Client: What is the target, and where is the site?

Consultant: It is a RelE/ParE family toxin of a type II toxin-antitoxin system, from a Candidatus Bathyarchaeota archaeon. The site is a mostly helical surface with adjoining loops. All structures and binding outcomes here are computed, not measured.

Client: The target sequence is: MTYTVLLSRQAENFYKKLNTPLKDKVREALIALQNQPRLGKPLHGDLKGNYSIRIGKIRIIYSVSEKDKTIYTVAIGPRKTVYQK

The starting binder, a nanobody numbered sequentially along its chain, is: QVQLVESGGGLVQAGGSLRLSCAASGRTSSIYFVGWFRQAQGKEREFVATIAWILGITYYTNSVKGRFTISRDDATNTVYLQMNSLKPEDTAIYYCAALVRFRPVRISRPSSYDYWGQGTQVTVSS

A model of the two together, with the target as the first chain:
């Protein structure tokens, strides 16, 4: 029913630097993902198989493993940088 | 540290409508979700609907989809449950609840919610 959410090192480091209002938004989004993993927009091209959720000017990039019942958060960051990594 | 006050319950005939309100006060900046649960006589408290406090993402139990709508008014920190096409089976005490702790949780479980209102009775007559 609910999924585990794991953050990559990049995602965790970026998250820790966010101000409190943005941290709260990210936390809320992560809770939502645990209950509805395909909430984000599916990505294409080189990022095929991943999803994106927009929170203001930042994005959360993640993939969903049905085998592991886990959401792997690959990156959190501004649009410019998060899609390049 | 979050207070919730429900209002808007009452007696209504089947097929009718009611709008419940849940006014939040206190440390409302700590809220992640506000949900509605209900408890019918002799039954356990069950999930109805919940809304993400900031992002507005909504979730509903299957039996109310298409009939109930949950929404939030940012200006007043109030969450509404618009209940249409009411059925006698919807008769219950309706509680609003706030989820304020970040942890792995199921948003449809009462134990995931940290603060609760006192409840408001909804009675649907046939």
């Amino acid at each position: 029913m609910t999924y585990t959410v794991l953050l990559s090192r990049q995602a965790e480091n970026f998250y820790k630097k966010l101000n409190t209002p943005l941290k709260d938004k990210v936390r809320e989004a992560l809770i939502a993902l645990q209950n509805q993993p395909r909430l984000g927009k599916p990505l294409h091209g080189d990022l095929k198989g991943n999803y994106s959720i927009r929170i203001g000017k930042i994005r959360i990039i993640y993939s969903v493993s049905e085998k592991d019942k886990t959401i792997y958060t690959v990156a959190i960051g501004p649009r410019k940088t998060v899609y390049q990594k | 540290q979050v207070q919730l006050v429900e209002s808007g319950g009452g007696l209504v005939q089947a097929g009718g409508s009611l709008r419940l309100s849940c006014a939040a006060s206190g440390r409302t900046s700590s809220i992640y979700f506000v949900g509605w649960f209900r408890q019918a006589q002799g039954k356990e408290r069950e999930f109805v609907a919940t809304i993400a406090w900031i992002l507005g993402i909504t979730y509903y139990t299957n039996s109310v989809k298409g009939r109930f709508t949950i929404s939030r008014d940012d200006a007043t920190n109030t969450v509404y449950l618009q209940m249409n096409s009411l059925k006698p089976e919807d008769t219950a005490i309706y509680y609003c609840a706030a989820l304020v702790r970040f942890r792995p949780v199921r948003i449809s479980r009462p134990s995931s919610y940290d603060y609760w209102g006192q409840g408001t009775q909804v009675t649907v007559s046939s």

Is Y32N with I54V an upgrade for this binder?

Consultant: No, it's a predicted downgrade. These edits shrink side chains in the binding loops CDR1 and CDR2, respectively. Neither design has a reliable pose on the target, so contacts cannot explain the result.

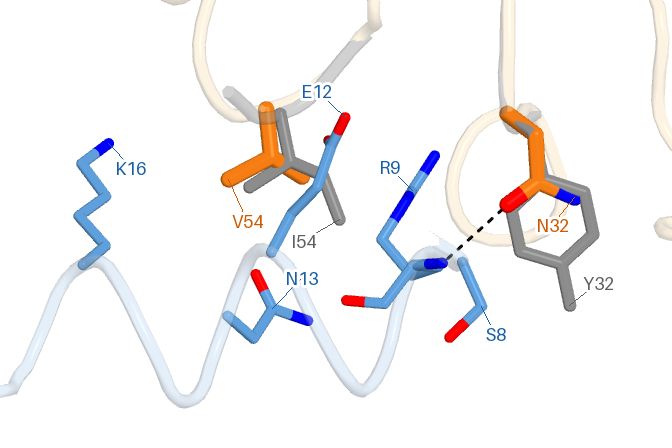
Binder edits Y32N and I54V near target E12, N13 and K16, with the old binder overlaid on the new pose; old side chains are gray, new ones orange and target residues blue. Here and below, any dashes link polar atoms that lie close in one sampled model; the text goes by what most predictions agree on, which may be fewer bonds.

Client: Should I54P with Y59V be considered a downgrade?

Consultant: Yes, a predicted downgrade. Proline restricts the CDR2 backbone and valine replaces an aromatic ring, but the placement is too uncertain to blame either.

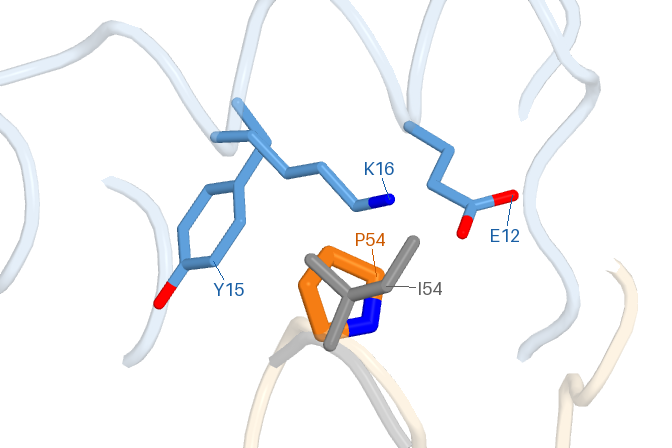
I54P near target E12, Y15 and K16, with the old binder overlaid on the new pose.

Client: Does V105I, in CDR3, weaken or strengthen binding?

Consultant: It weakens predicted binding. The side chain gains just one carbon, and no dependable contact shows why that matters.

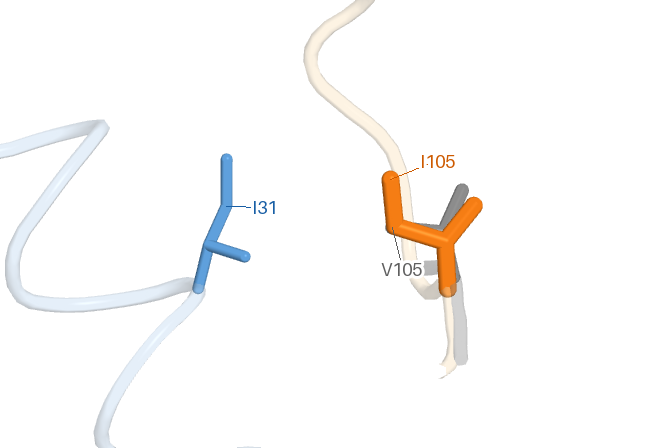
V105I beside target I31.

Client: Should L55H with F102Q bind worse than the best design so far?

Consultant: Yes, worse, as modelled. Hydrophobic side chains in CDR2 and CDR3 become polar, and the pose remains unresolved.

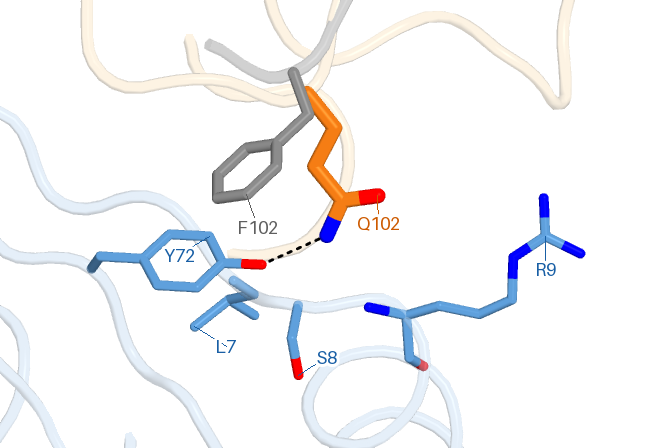
F102Q near target L7, S8, R9 and Y72, with the old binder overlaid on the new pose.

Client: Could L55I give a tighter hold?

Consultant: No, the expected hold is looser. Isoleucine matches leucine in size but branches nearer the backbone, so shape may matter, though there is no trustworthy pose to check.

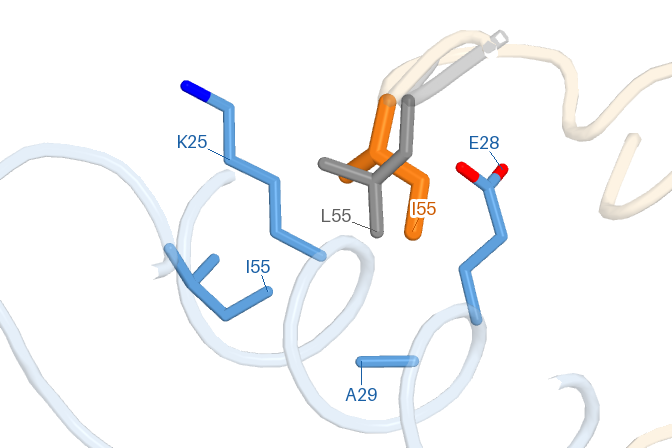
L55I near the target's K25, E28, A29 and I55.

Client: Is Y32W with W53R an upgrade?

Consultant: No, it computes as a downgrade. CDR1 gains a larger ring while CDR2 trades one for a positive charge, and the binder still finds no clear placement.

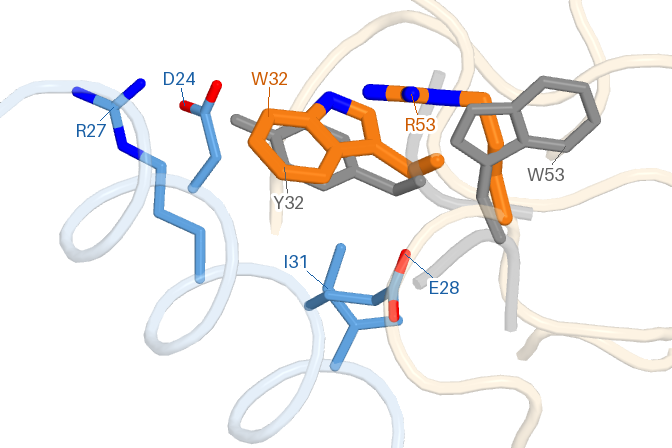
Y32W and W53R near target D24, R27, E28 and I31.

Client: Would R103T count as a downgrade?

Consultant: Yes, the prediction is a downgrade. CDR3 loses a long, charged side chain, with no reliable contacts to explain the cost.

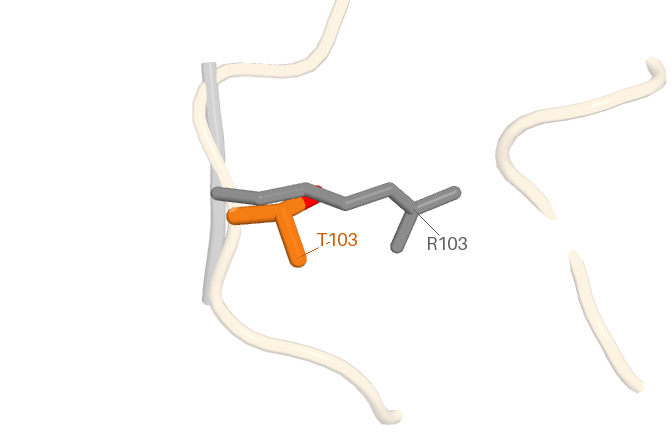
R103T, with no target residue close enough to draw.

Client: Does Y32E with R106M weaken or strengthen binding?

Consultant: Neither; predicted binding is about steady. Both edits make the binder more negative, and its pose stays uncertain. The starting sequence remains the best design so far.

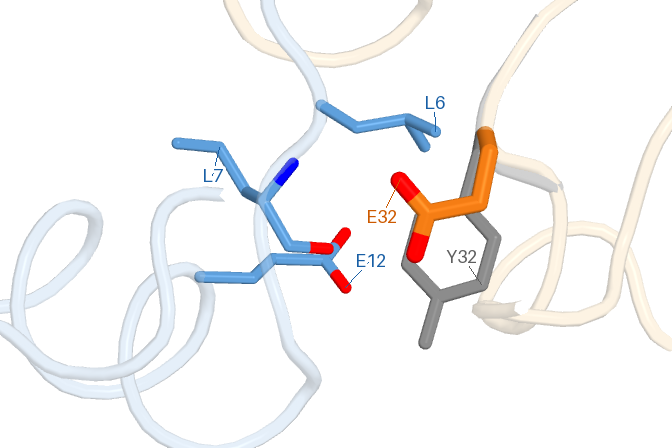
Y32E near target L6, L7 and E12, with the old binder overlaid on the new pose.

Client: Should L55V with V105A bind worse?

Consultant: Yes, it is expected to. Both edits trim hydrophobic side chains, leaving less surface to bury, but without a settled pose that explanation is a guess.

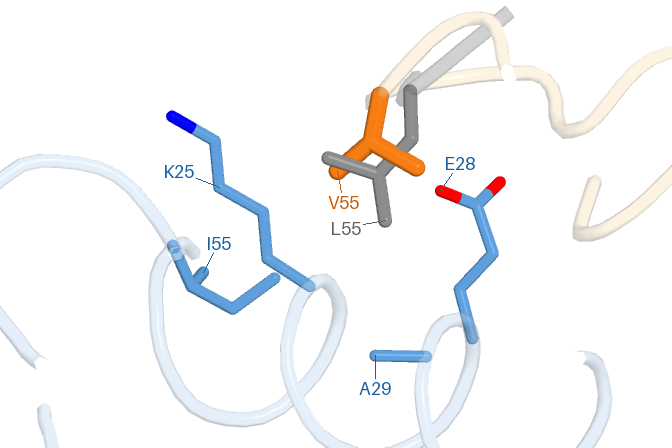
L55V near the target's K25, E28, A29 and I55.

Client: Could S29R with Y32L tighten the hold?

Consultant: Yes, the predicted hold is far tighter, and both CDR1 edits carry forward. A credible pose now appears: binder L32 rests against target E28, while binder R29 grazes target D24. Leucine may fit the carbon stretch of glutamate better than tyrosine does, and arginine may suit the nearby acidic groups. They arrive together, so neither gets sole credit.

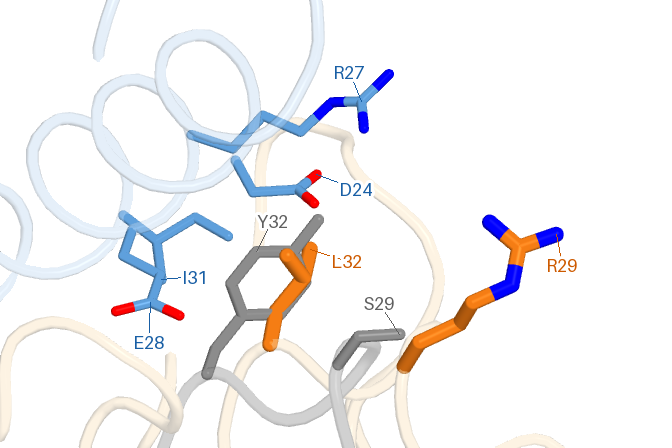
Y32L and S29R near target D24, R27, E28 and I31.

Client: Is R101K with P104Q an upgrade over that design?

Consultant: Yes, a predicted upgrade, and both CDR3 edits are kept. Binder position 101 has no lasting target contact either way. Binder P104 only brushes target Q34, whereas Q104 hydrogen-bonds to it and to the backbone of target V5. Glutamine's amide offers bonding groups that proline lacks, a plausible reason for the gain, though the edit is not tested alone.

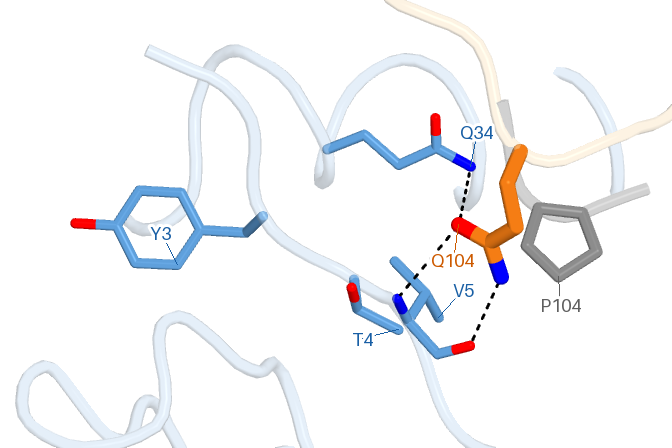
P104Q near target Y3, T4, V5 and Q34.

Client: Is F33L a downgrade from the best design so far?

Consultant: Yes, a large predicted downgrade. In CDR1, binder F33 lies across target E28, I31 and A32, while leucine retains only I31. Binder I107 also loses its backbone hydrogen bond to target N35. A broad ring seems necessary to span this piece of helix.

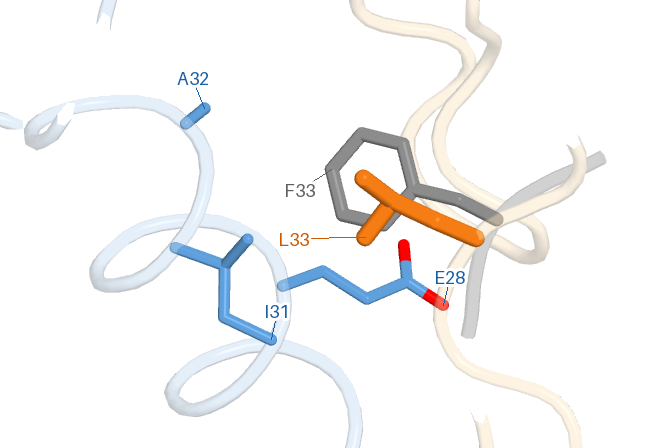
F33L near target E28, I31 and A32.

Client: Does W53H with I54W weaken or strengthen binding?

Consultant: The pair weakens predicted binding. Both CDR2 positions keep their backbone hydrogen bonds to target E28. Binder W54 retains isoleucine's packing on target K25 and E28 and also reaches P21 and D24. Elsewhere, binder L32 gains target D24, while binder F33 loses target A32. The added bulk may shift the fit, but the contacts don't settle which edit is responsible.

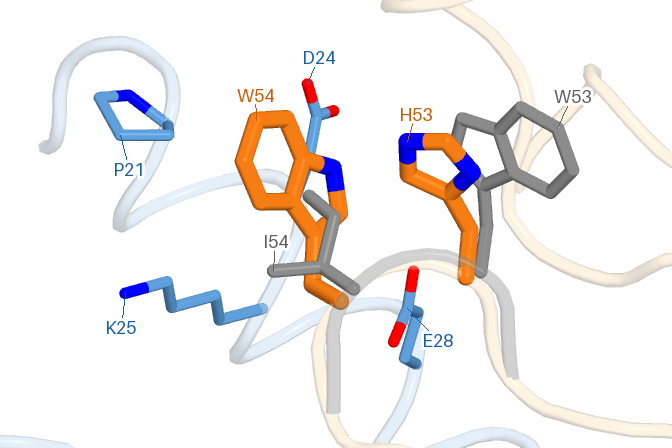
I54W and W53H near target P21, D24, K25 and E28.

Client: Should V105Y bind worse?

Consultant: Yes, far worse in the prediction. Tyrosine keeps the binder's backbone hydrogen bond to target Q34 and adds packing there. Binder Y59 gains target N35, and binder I107 gains target I31 but loses its backbone hydrogen bond to N35. The ring may displace CDR3, although these contacts hardly account for so large a loss.

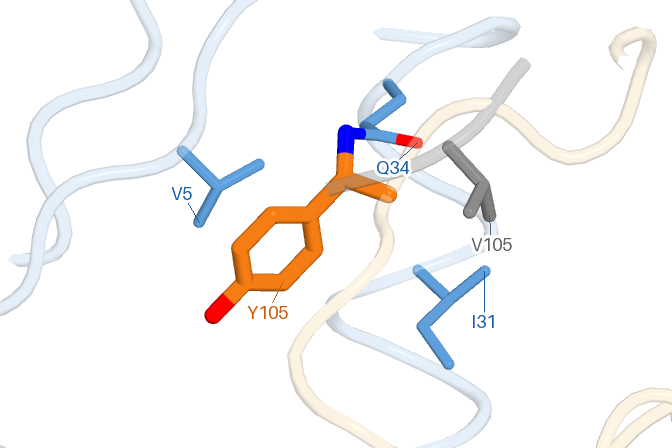
V105Y near target V5, I31 and Q34.

Client: Could L55N give a tighter hold?

Consultant: No, the modelled hold is far looser, and the pose becomes unreliable. Binder L55 sits against target K25, E28 and A29, with a backbone hydrogen bond to E28. Lysine and glutamate have hydrocarbon stems, which polar asparagine probably covers poorly. Since isoleucine also falls short in an earlier round, leucine's shape seems to matter alongside its hydrophobicity.

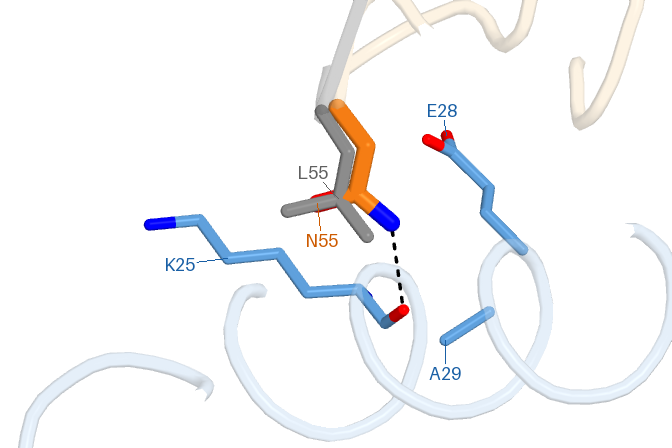
L55N near target K25, E28 and A29.

Client: Is F102L with I107K an upgrade?

Consultant: No, it's a steep predicted downgrade, leaving no dependable pose. Before these CDR3 edits, binder F102 nestles among target Y15, R27, L30 and I31, and binder I107 packs against target N35 and bonds to it through the backbone. Leucine may underfill that largely hydrophobic patch, and lysine may bring charge into a close contact. Either could be responsible.

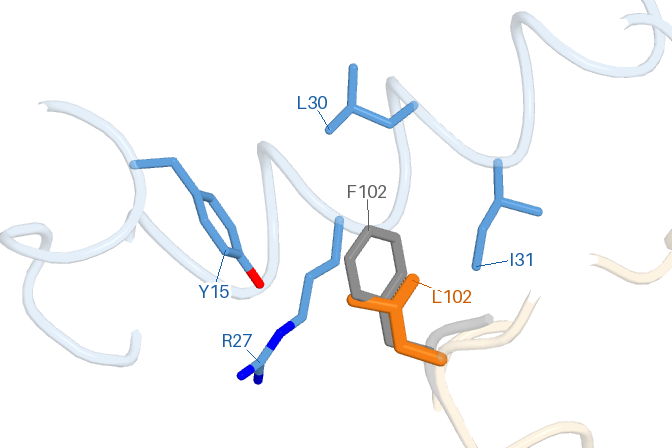
F102L near target Y15, R27, L30 and I31, with the variant overlaid on the earlier design's pose.

Client: Should F33Y be considered a downgrade?

Consultant: No, it's a predicted upgrade, and it is kept. The binder's ring still covers target E28 and I31. Packing on target A32 drops away, but tyrosine adds hydrogen bonds to the backbone of E28 and A32, so its hydroxyl probably explains the gain. Binder L32 picks up target D24, and binder Y59 picks up target N35. Binder I107 loses its bond to N35 here too, suggesting that this loss alone doesn't explain the F33L and V105Y results.

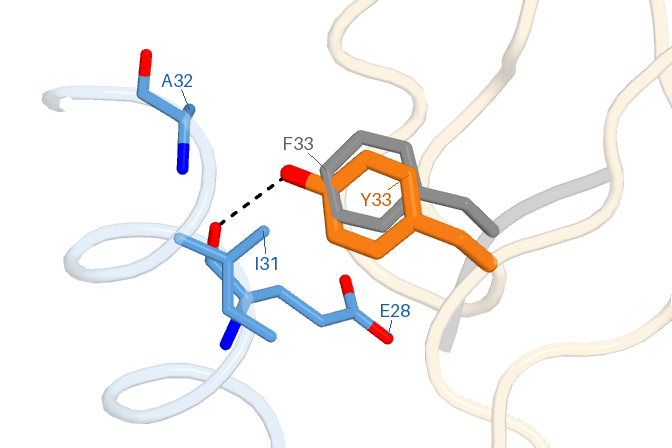
F33Y near target E28, I31 and A32.

Client: Which design is best overall?

Consultant: The one carrying S29R, Y32L, F33Y, R101K and P104Q. It has a confidently modelled interface and far better predicted binding than the start. Its sequence is: QVQLVESGGGLVQAGGSLRLSCAASGRTRSILYVGWFRQAQGKEREFVATIAWILGITYYTNSVKGRFTISRDDATNTVYLQMNSLKPEDTAIYYCAALVKFRQVRISRPSSYDYWGQGTQVTVSS

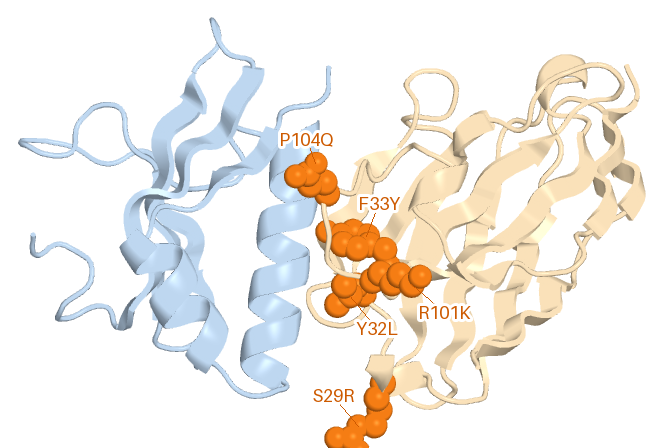
The final complex, with the target pale blue, the binder pale orange and side chains that differ from the start as orange spheres.

Client: What does this target want from a binder?

Consultant: The predictions favor covering the target's helix around E28 and I31. In the binder's CDR1, that means leucine at 32 against target D24, R27 and E28, and an aromatic ring at 33, preferably tyrosine, which also bonds to the helix backbone.

In CDR2, the backbones of binder W53, I54 and L55 all hydrogen-bond to target E28, with the aliphatic I54 and L55 covering the K25 and E28 side chains. Binder I57, T58 and Y59 extend the interface toward target A32, N35, Q36 and L39.

In CDR3, the predictions favor binder F102 in the patch of target Y15, R27, L30 and I31, a compact V105 by target I31 and Q34, and I107 against target N35. Binder R29 and Q104 arrive in improving pairs, but neither is among the final modelled contacts, so their roles are less certain.

They argue against losing the binder's ring at 33, replacing leucine at 55, enlarging 105, or making the paired changes tried at 53 and 54 or at 102 and 107. Here, fit appears to matter more than touching additional target residues.